# Design review: a nanobody against a bacterial HTH cro/C1-type domain-containing protein

A tyrosine near the amino terminus of the target, a bacterial HTH cro/C1-type domain-containing protein, marked the middle of a short strand that paired with the starting nanobody's CDR2. The site continued through a loop onto a helical face bearing an aspartate, an isoleucine and several lysines.

Target sequence: MNYSYTTRNITYMQQKTYDNSIKFGKRVKELRLKSCKSLNNFVMTRGGLSTATWSRIENGVNDIKLSTIIKVAALLNISVGQLMKDIDFDYSIDE

Starting nanobody: DVQLQASGGGSVQAGGSLRLSCVASQNIELMDAVGWYRQVPGSQRERVALIVDDDTDYAGSVEGRFTISRDNAKNSIYLQMNNLKPEDSAVYYCRALTKKVYWGQGTQVTVSS

Predicted structure:
């Protein structure tokens, strides 16, 4: 299934944050697929976030807030620690 | 290390079209994200288009006019740019995200009024 998004213009400095959002989103998608292959069915069953919002998270389209991370963990029925496990984040903080 | 070679830039009148190409030295199917960025002198690079898995994302300023695509067999990423405007003039860079970030050398796009 192919999705297409439109996001505000993002500078390279902002892209570092979105690189990590992409890595996080891949982890979220991995865990969701273990639970339910159909995104629409997952959202219908679990609620809490729209299909569009969930799809944006899985693709790292936007910077992600802590509140959203907690909501995702809750909807996946796991701890935040389990959600974040083994994600190869870029930890560089330069500028 | 991934090497990226961008090409296809040039000069065109407003309303015209260009197609950018970027050839990667490694399998682009294994990359976390691939995309196109652009830079006007004196500004930071900004994201134009992105592919994550089979999904695409576009900057609002290019949505509906630009199309990003890939050809895994050729290890290539493309940007079809239609209905070009003078504000699209920039150096365009392809970018690959793996454990590290890799950039192409850029290709100049110049759109005349």
């Amino acid at each position: 299934m192919n999705y297409s998004y439109t996001t505000r213009n993002i500078t390279y400095m902002q892209q570092k944050t979105y690189d990590n959002s992409i890595k996080f989103g891949k982890r979220v998608k991995e865990l969701r697929l273990k639970s339910c292959k159909s995104l629409n069915n997952f959202v219908m069953t679990r609620g809490g976030l729209s299909t569009a919002t969930w799809s944006r998270i899985e693709n790292g389209v936007n910077d992600i807030k802590l509140s959203t991370i907690i909501k995702v963990a809750a909807l996946l029925n796991i701890s935040v620690g389990q959600l974040m496990k083994d994600i190869d984040f870029d930890y560089s903080i330069d500028e | 290390d991934v090497q990226l070679q961008a090409s296809g830039g040039g000069s065109v009148q407003a309303g015209g079209s260009l197609r950018l190409s970027c050839v990667a030295s490694q399998n682009i199917e294994l990359m976390d994200a691939v995309g196109w960025y652009r830079q006007v002198p004196g500004s930071q690079r900004e994201r134009v288009a992105l592919i994550v898995d089979d999904d695409t994302d576009y900057a609002g300023s290019v949505e509906g006019r630009f199309t990003i695509s890939r050809d895994n067999a050729k290890n290539s990423i493309y940007l079809q740019m239609n209905n070009l405007k003078p504000e699209d003039s920039a150096v365009y860079y392809c970018r690959a995200l793996t454990k590290k970030v890799y950039w192409g050398q850029g290709t100049q796009v110049t759109v005349s009024s």

Numbering is sequential along each chain and follows no antibody scheme. All structures and binding effects here were predicted, so experiments might show something different.

## 1. Asp32Tyr + Asp55Asn + Tyr58Val

Against the target, Asp32Tyr + Asp55Asn + Tyr58Val made for a better predicted binder. In CDR1, Tyr32 traded a salt bridge with target Lys23 for packing against both Lys23 and Lys26, whose long aliphatic stems can suit a ring. In CDR2, Asn55 kept the hydrogen bonds to target Asn59 and the Tyr3 backbone, while Val58 preserved backbone pairing with target Tyr5 and Thr7. No substitution could be credited alone, and all three entered the running best.

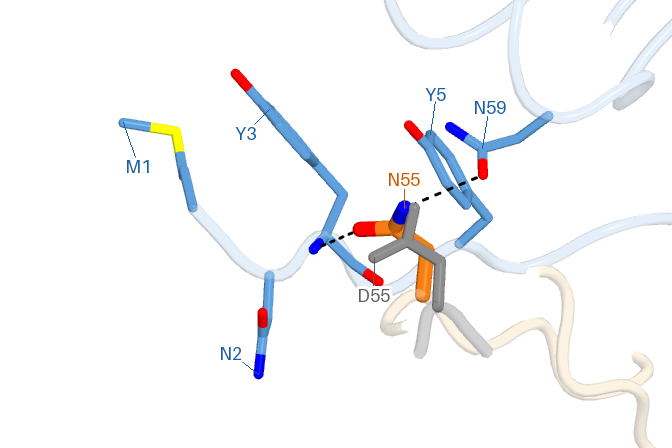
Binder Asp55Asn, with the old side chain in gray, the new one in orange, and target residues including Tyr3, Tyr5 and Asn59 in blue. In every panel, a dashed line is a polar contact in that particular model; the description keeps to bonds found in a majority of the models.

## 2. Asp54Gly + Thr56Val

The Asp54Gly + Thr56Val substitutions were roughly neutral for predicted affinity. In CDR2, Asp54 had only grazed the target. Val56 kept backbone pairing with target Tyr3 and Tyr5 but, lacking a hydroxyl, lost the hydrogen bond to Ser4. Binder Asp53 also lost its salt bridge to target Lys26, while binder Leu97 gained packing with target Lys23. The losses appeared minor or offset, and neither substitution was kept.

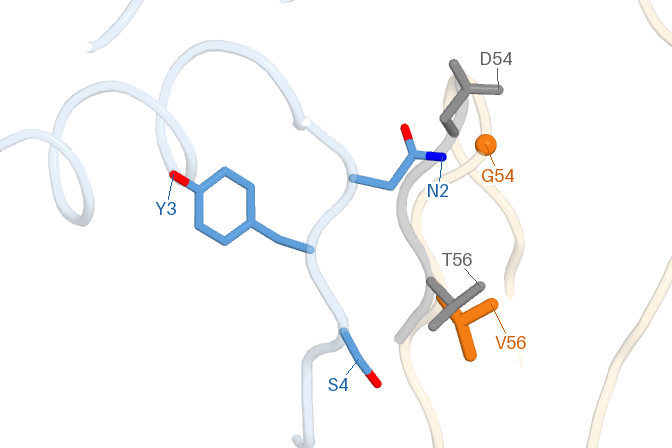
Binder Asp54Gly + Thr56Val beside target Asn2, Tyr3 and Ser4.

## 3. Val52Leu + Asp57Phe + Leu97Arg

Val52Leu + Asp57Phe + Leu97Arg greatly destabilized the modelled complex and was dropped. No reliable binding geometry emerged. Previously, binder Val52 and Leu97 had both rested against target Ile22, and binder Asp57 had hydrogen-bonded to target Thr7. Extra bulk in CDR2, or a CDR3 charge beside the nonpolar isoleucine, may have spoiled that fit.

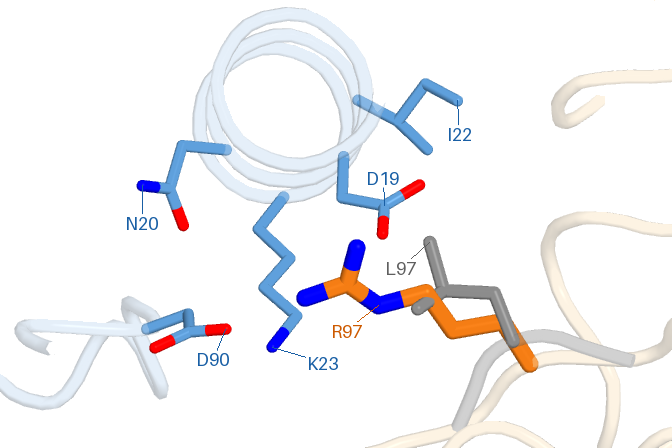
Binder Leu97Arg, overlaid on the earlier design's pose, near target Asp19, Ile22 and Lys23.

## 4. Asn55Ser + Arg95Thr

In the Asn55Ser + Arg95Thr variant, predicted binding was far weaker than in the running best, which stood. The nanobody could not be placed with confidence. In CDR3, neutral threonine could not reproduce the salt bridge from Arg95 to target Asp19, and serine may have been too short to link target Tyr3 and Asn59 as asparagine had.

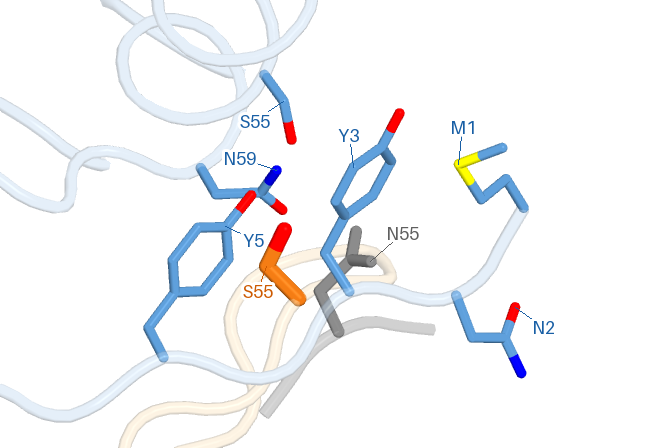
Binder Asn55Ser, overlaid on the earlier design's pose, near target Tyr3, Tyr5 and Asn59.

## 5. Asp53Glu + Asn55Val + Val101Ala

With Asp53Glu + Asn55Val + Val101Ala, computed binding came out far weaker than for the running best. The set, which gave no dependable structure, was discarded. Glutamate kept the charge that had paired with target Lys26 and Lys29 but lengthened its reach, while valine removed the hydrogen-bonding amide of binder Asn55. Either seemed a likelier cause than trimming CDR3 Val101, which had only brushed target Asp19.

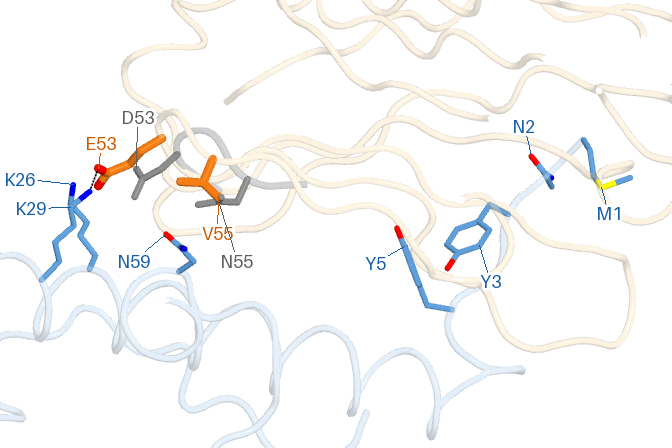
Binder Asp53Glu + Asn55Val with target Tyr3, Lys26, Lys29 and Asn59.

## 6. Asp54Glu + Asp57Met

The pair Asp54Glu + Asp57Met was predicted to outperform the running best. Binder Met57 gave up aspartate's hydrogen bonds to target Thr7 and nestled among target Tyr5, Thr7, Asn59 and Val61. A flexible, nonpolar chain plausibly suited this patch better than a carboxylate. Framework Arg47 gained hydrogen bonds to target Thr7 and Gln15, whereas binder Glu54 remained peripheral. Both substitutions were carried forward.

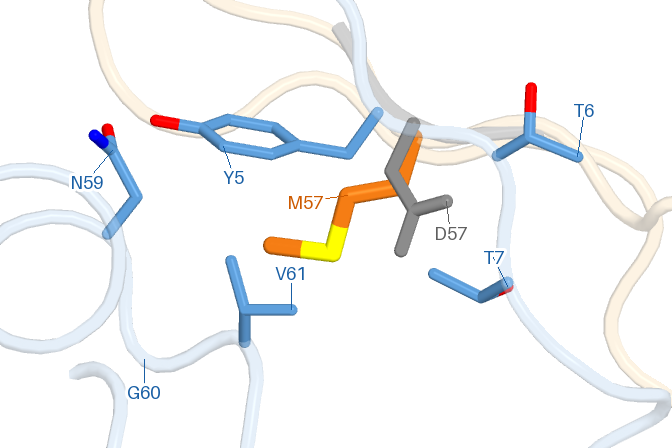
Binder Asp57Met among target Tyr5, Thr7, Asn59 and Val61.

## 7. Tyr32Val + Asn55Pro

Tyr32Val + Asn55Pro made for a much worse predicted binder and was not kept. In the running best, binder Tyr32 lay against target Lys23, Lys26 and Asp88, hydrogen-bonding to the last; the smaller valine reached only Lys26. Binder Pro55 touched target Tyr3, Tyr5 and Asn59 but made none of asparagine's hydrogen bonds. Losing polar anchors in both loops probably contributed.

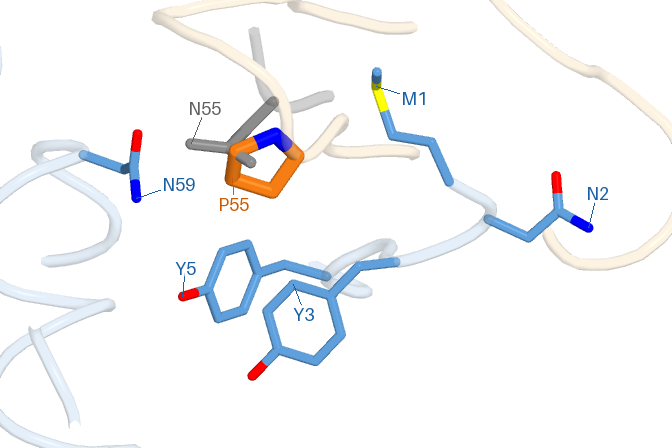
Binder Asn55Pro beside target Tyr3, Tyr5 and Asn59.

## 8. Glu29Leu + Arg95Lys

The Glu29Leu + Arg95Lys substitutions enhanced predicted affinity. Binder Lys95 retained the salt bridge to target Asp19 and added a hydrogen bond to Gln15, one helical turn away. Framework Gln44 picked up target Met13 and binder Asp53 regained target Lys26, although binder Arg47 lost its recently gained hydrogen bonds. CDR1 position 29 made no lasting contact before or after, so lysine seemed the likelier contributor, though it was not tested alone. Both joined the running best.

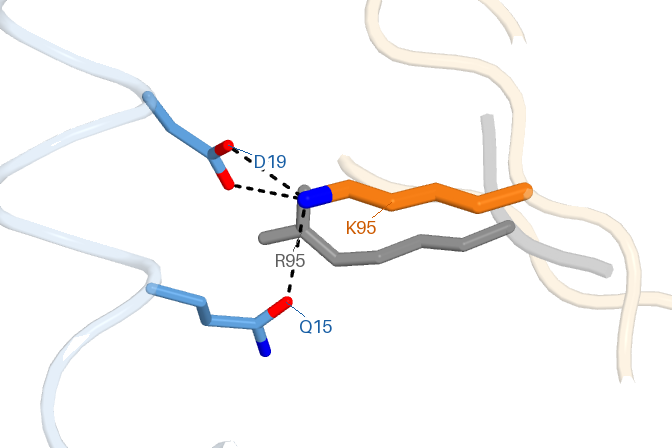
Binder Arg95Lys with target Gln15 and Asp19.

## 9. Tyr32Leu + Met57Phe + Thr98Leu

Tyr32Leu + Met57Phe + Thr98Leu strongly destabilized the predicted complex and was set aside. Binder Met57 had touched target Tyr5, Thr7, Ile22 and Val61; phenylalanine met only target Asn59 and Val61, perhaps because a rigid ring could not follow the same contour. Binder Leu32 lost target Asp88, and CDR3 position 98 stayed marginal. The nanobody shifted, separating framework Tyr37 from target Gln15.

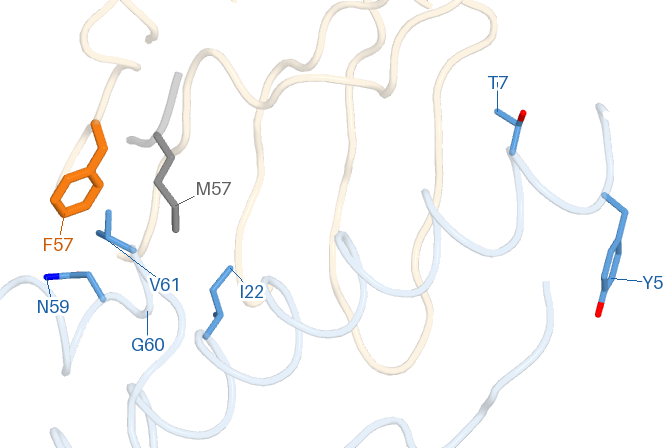
Binder Met57Phe among target Tyr5, Thr7, Ile22, Asn59 and Val61.

## 10. Val52His + Glu54Ser

In the Val52His + Glu54Ser variant, modelled binding was much weaker than in the running best, and neither substitution was retained. Local contacts did not explain this: binder His52 still met target Ile22 and Asn59, and binder Ser54 settled against target Asn2. However, binder Tyr32 lost target Asp88 and binder Ala33 lost target Ile22, suggesting that the larger, more polar histidine may have disturbed CDR1.

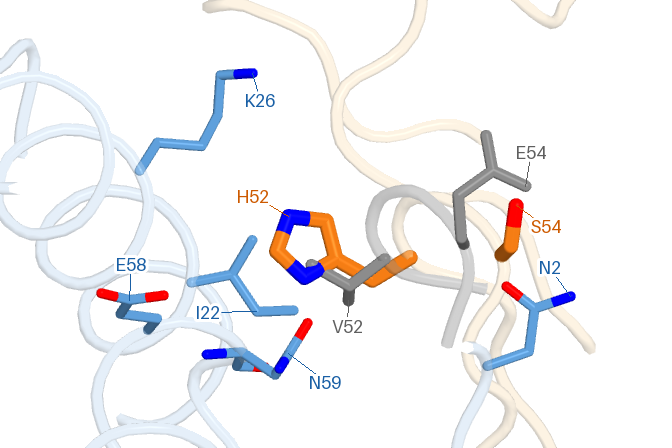
Binder Val52His + Glu54Ser near target Asn2, Ile22, Lys26 and Asn59.

## 11. Tyr32Phe + Val101Asn

With Tyr32Phe + Val101Asn, predicted binding came out far weaker, leaving the running best in place. The variant's geometry was uncertain. Phenylalanine lacked the hydroxyl that presumably bonded to target Asp88, while asparagine put a polar group at the interface's edge near target Asp19. Either could have been responsible.

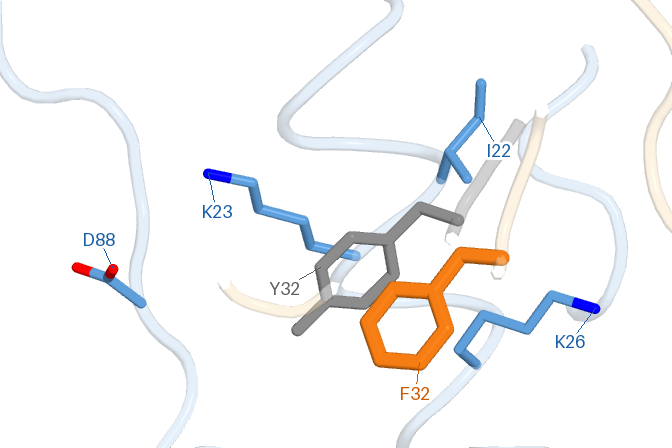
Binder Tyr32Phe with target Ile22, Lys23, Lys26 and Asp88.

## 12. Tyr32Phe + Asn55Asp

The pair Tyr32Phe + Asn55Asp was predicted to underperform the running best by a wide margin. It gave no trustworthy pose and was dropped. In the starting design, binder Asp55 had made the same contacts as asparagine, so suspicion fell on the missing tyrosine hydroxyl. A penalty for restoring negative charge beside the target's Tyr3 backbone also remained possible.

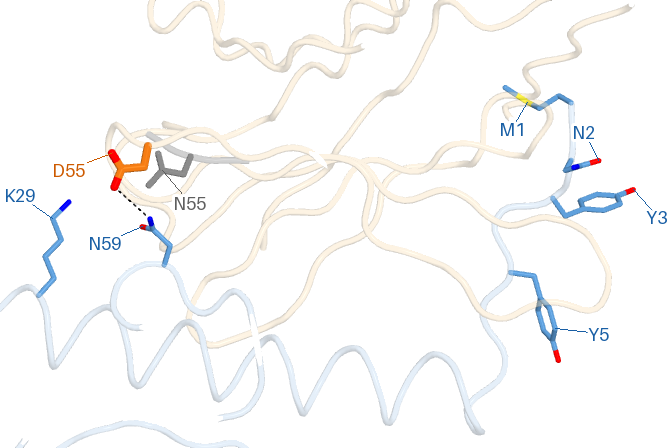
Binder Asn55Asp near target Tyr3, Tyr5, Lys29 and Asn59.

## 13. Tyr32Leu + Met57Phe + Val58Tyr

Against the target, Tyr32Leu + Met57Phe + Val58Tyr made for a far worse predicted binder and was discarded. The nanobody moved as in trial 9, with its Leu32 missing target Asp88 and its Phe57 leaving the target strand. Binder position 58 lost backbone pairing with target Tyr5 and Thr7. Because tyrosine had paired there in the starting design, the two substitutions shared with trial 9 seemed likelier causes.

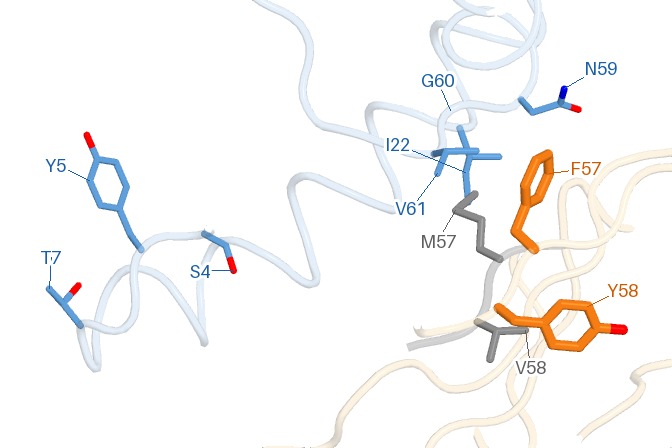
Binder Met57Phe + Val58Tyr beside target Tyr5, Thr7, Asn59 and Val61.

## 14. Asp53Ser + Thr56Leu

The Asp53Ser + Thr56Leu substitutions sharply reduced predicted affinity and were not kept. Uncharged serine forfeited the salt bridges to target Lys26 and Lys29. Binder Leu56 still paired with target Tyr3 but lost Ser4 and Tyr5, and the nanobody changed position. Since valine had been tolerated at position 56, the strand may favor β-branched residues, although the lost charge could equally explain the result.

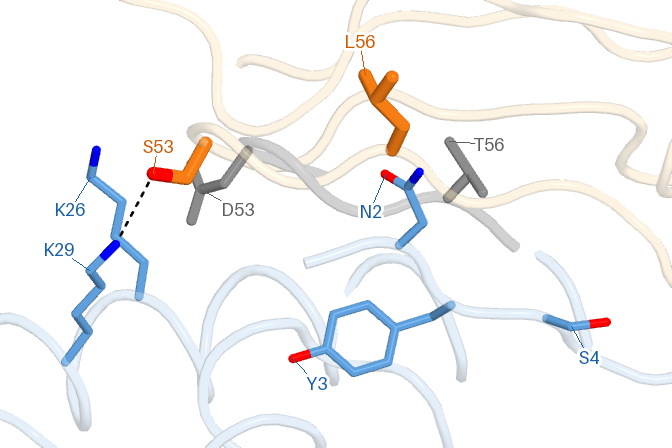
Binder Asp53Ser + Thr56Leu with target Tyr3, Ser4, Lys26 and Lys29.

## 15. Ala59Asn + Leu97Lys

Ala59Asn + Leu97Lys severely destabilized the computed complex and was rejected. No convincing arrangement was found. Binder Ala59 had only skimmed the target strand, whereas binder Leu97 had lain across target Asp19, Ile22 and Lys23. Despite the nearby aspartate, a new positive charge probably fitted poorly beside the isoleucine and lysine.

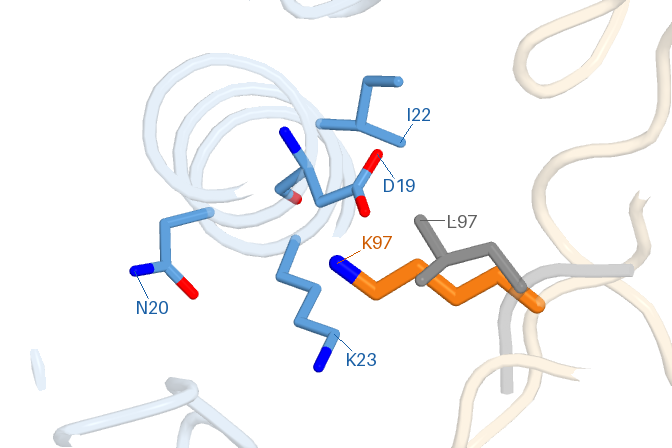
Binder Leu97Lys, overlaid on the earlier design's pose, near target Asp19, Ile22 and Lys23.

## 16. Asn55Lys + Ala59Gly + Lys95Phe

In the Asn55Lys + Ala59Gly + Lys95Phe variant, expected binding was far weaker than in the running best, which stayed unchanged. The pose was unresolved. Phenylalanine could not replace lysine's polar bonds to target Gln15 and Asp19. The long Lys55 side chain may also have crowded its CDR2 site, and glycine may have loosened the neighboring backbone.

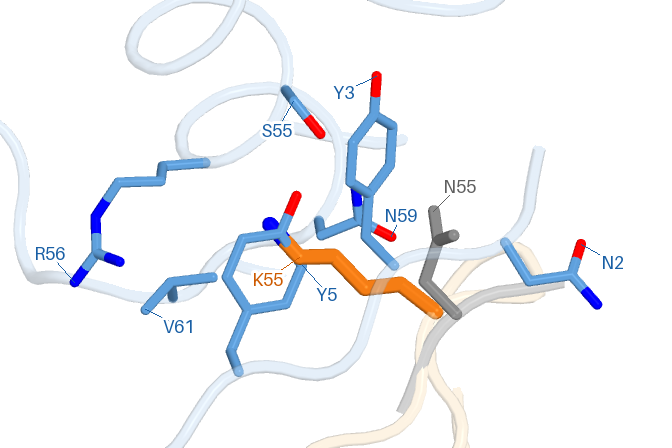
Binder Asn55Lys, overlaid on the earlier design's pose, near target Tyr3, Tyr5, Arg56 and Asn59.

## 17. Leu50Thr + Leu97His

With Leu50Thr + Leu97His, modelled binding came out much weaker than for the running best. The pair yielded no reliable placement and was dropped. Both binder leucines had bordered target Ile22, Leu50 lightly and Leu97 closely, so more polar replacements probably eroded its hydrophobic cover.

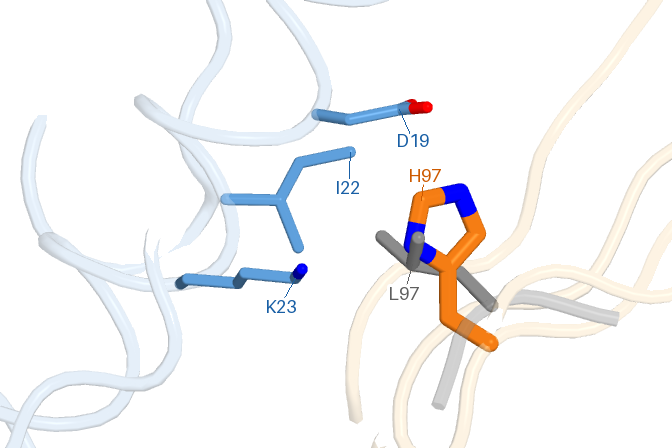
Binder Leu97His, overlaid on the earlier design's pose, beside target Asp19, Ile22 and Lys23.

## 18. Glu54Asn + Asn55Leu

The pair Glu54Asn + Asn55Leu fell far below the running best in predicted binding and was not adopted. Binder Leu55 spread over target Tyr3, Tyr5, Asn59 and Val61 without asparagine's hydrogen bonds, while binder Asn54 gained a backbone bond to target Tyr3. Binder Met57 lost target Tyr5, perhaps displaced by the leucine, and binder Tyr32 lost target Asp88. The added contacts apparently did not compensate.

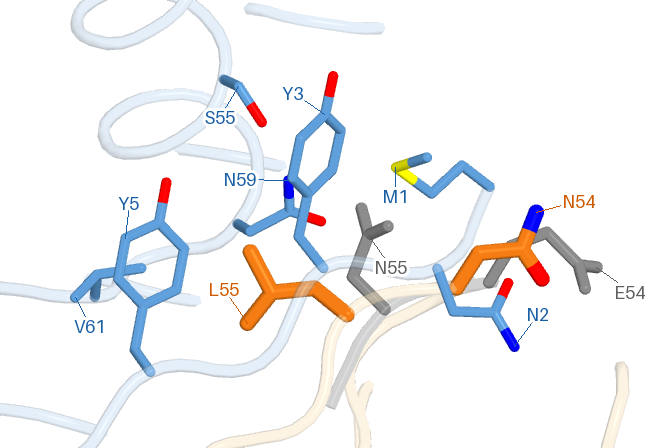
Binder Glu54Asn + Asn55Leu among target Tyr3, Tyr5, Asn59 and Val61.

## 19. Tyr32Phe + Asn55Ala + Met57Gln

Tyr32Phe + Asn55Ala + Met57Gln made for a far worse predicted binder and was discarded. Binder Phe32 stayed against target Lys23 and Lys26 but lost Asp88, consistent with a role for the hydroxyl. Binder Ala55 offered packing without hydrogen bonds. Binder Gln57 bonded to the backbone of target Asn59 but released Thr7 and Ile22. Each loss may have contributed.

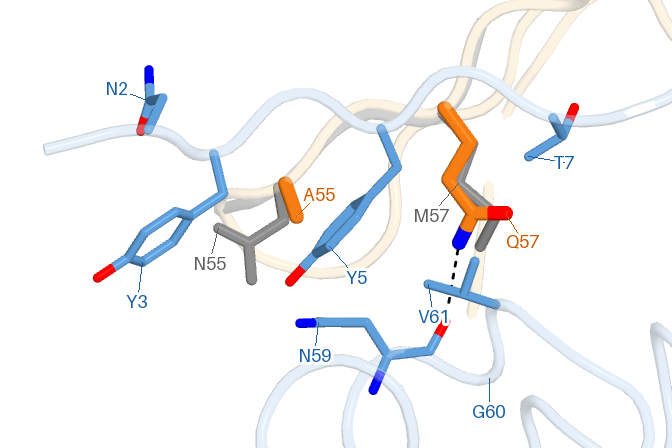
Binder Asn55Ala + Met57Gln with target Tyr3, Tyr5, Thr7, Asn59 and Val61.

## The final design

The overall best came from trial 8 and was predicted to bind far better than the starting nanobody. It carried Glu29Leu + Asp32Tyr + Asp54Glu + Asp55Asn + Asp57Met + Tyr58Val + Arg95Lys.

Final sequence: DVQLQASGGGSVQAGGSLRLSCVASQNILLMYAVGWYRQVPGSQRERVALIVDENTMVAGSVEGRFTISRDNAKNSIYLQMNNLKPEDSAVYYCKALTKKVYWGQGTQVTVSS

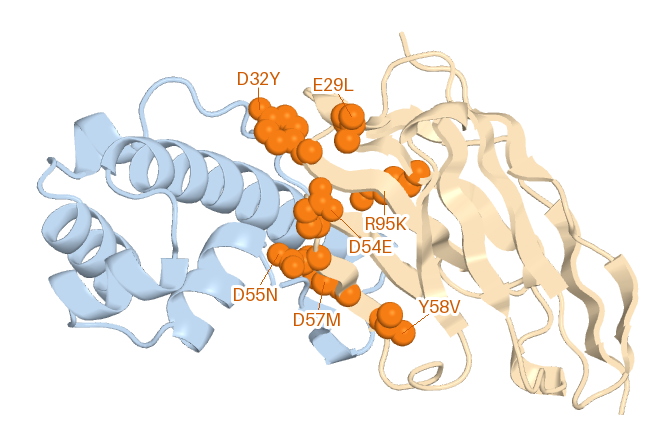
The whole final complex, with the target in pale blue, the binder in pale orange, and side chains that differ from the start as orange spheres.

## What the predictions favored

Substitutions always came in groups, so preferences at single positions remained inferences. Along the target strand from Tyr3 to Thr7, the predictions favored backbone pairing through binder positions 56, 58 and 60, with threonine or valine at 56. They also favored a compact hydrogen-bonding amide at binder position 55 and a flexible, nonpolar methionine at 57.

On the helical face, the favored binder offered Tyr32 to target Lys23, Lys26 and Asp88, Asp53 to target Lys26 and Lys29, and Lys95 to target Gln15 and Asp19. Its aliphatic Ala33, Val52 and Leu97 covered target Ile22, while framework residues including Tyr37, Arg45, Arg47 and Trp103 held the target from Ile10 to Gln15.

The predictions disfavored binders that lost the Tyr32 hydroxyl, replaced Asn55, removed the charge at 53 or 95, enlarged Val52, put phenylalanine at 57, or placed a charged or polar side chain at 97.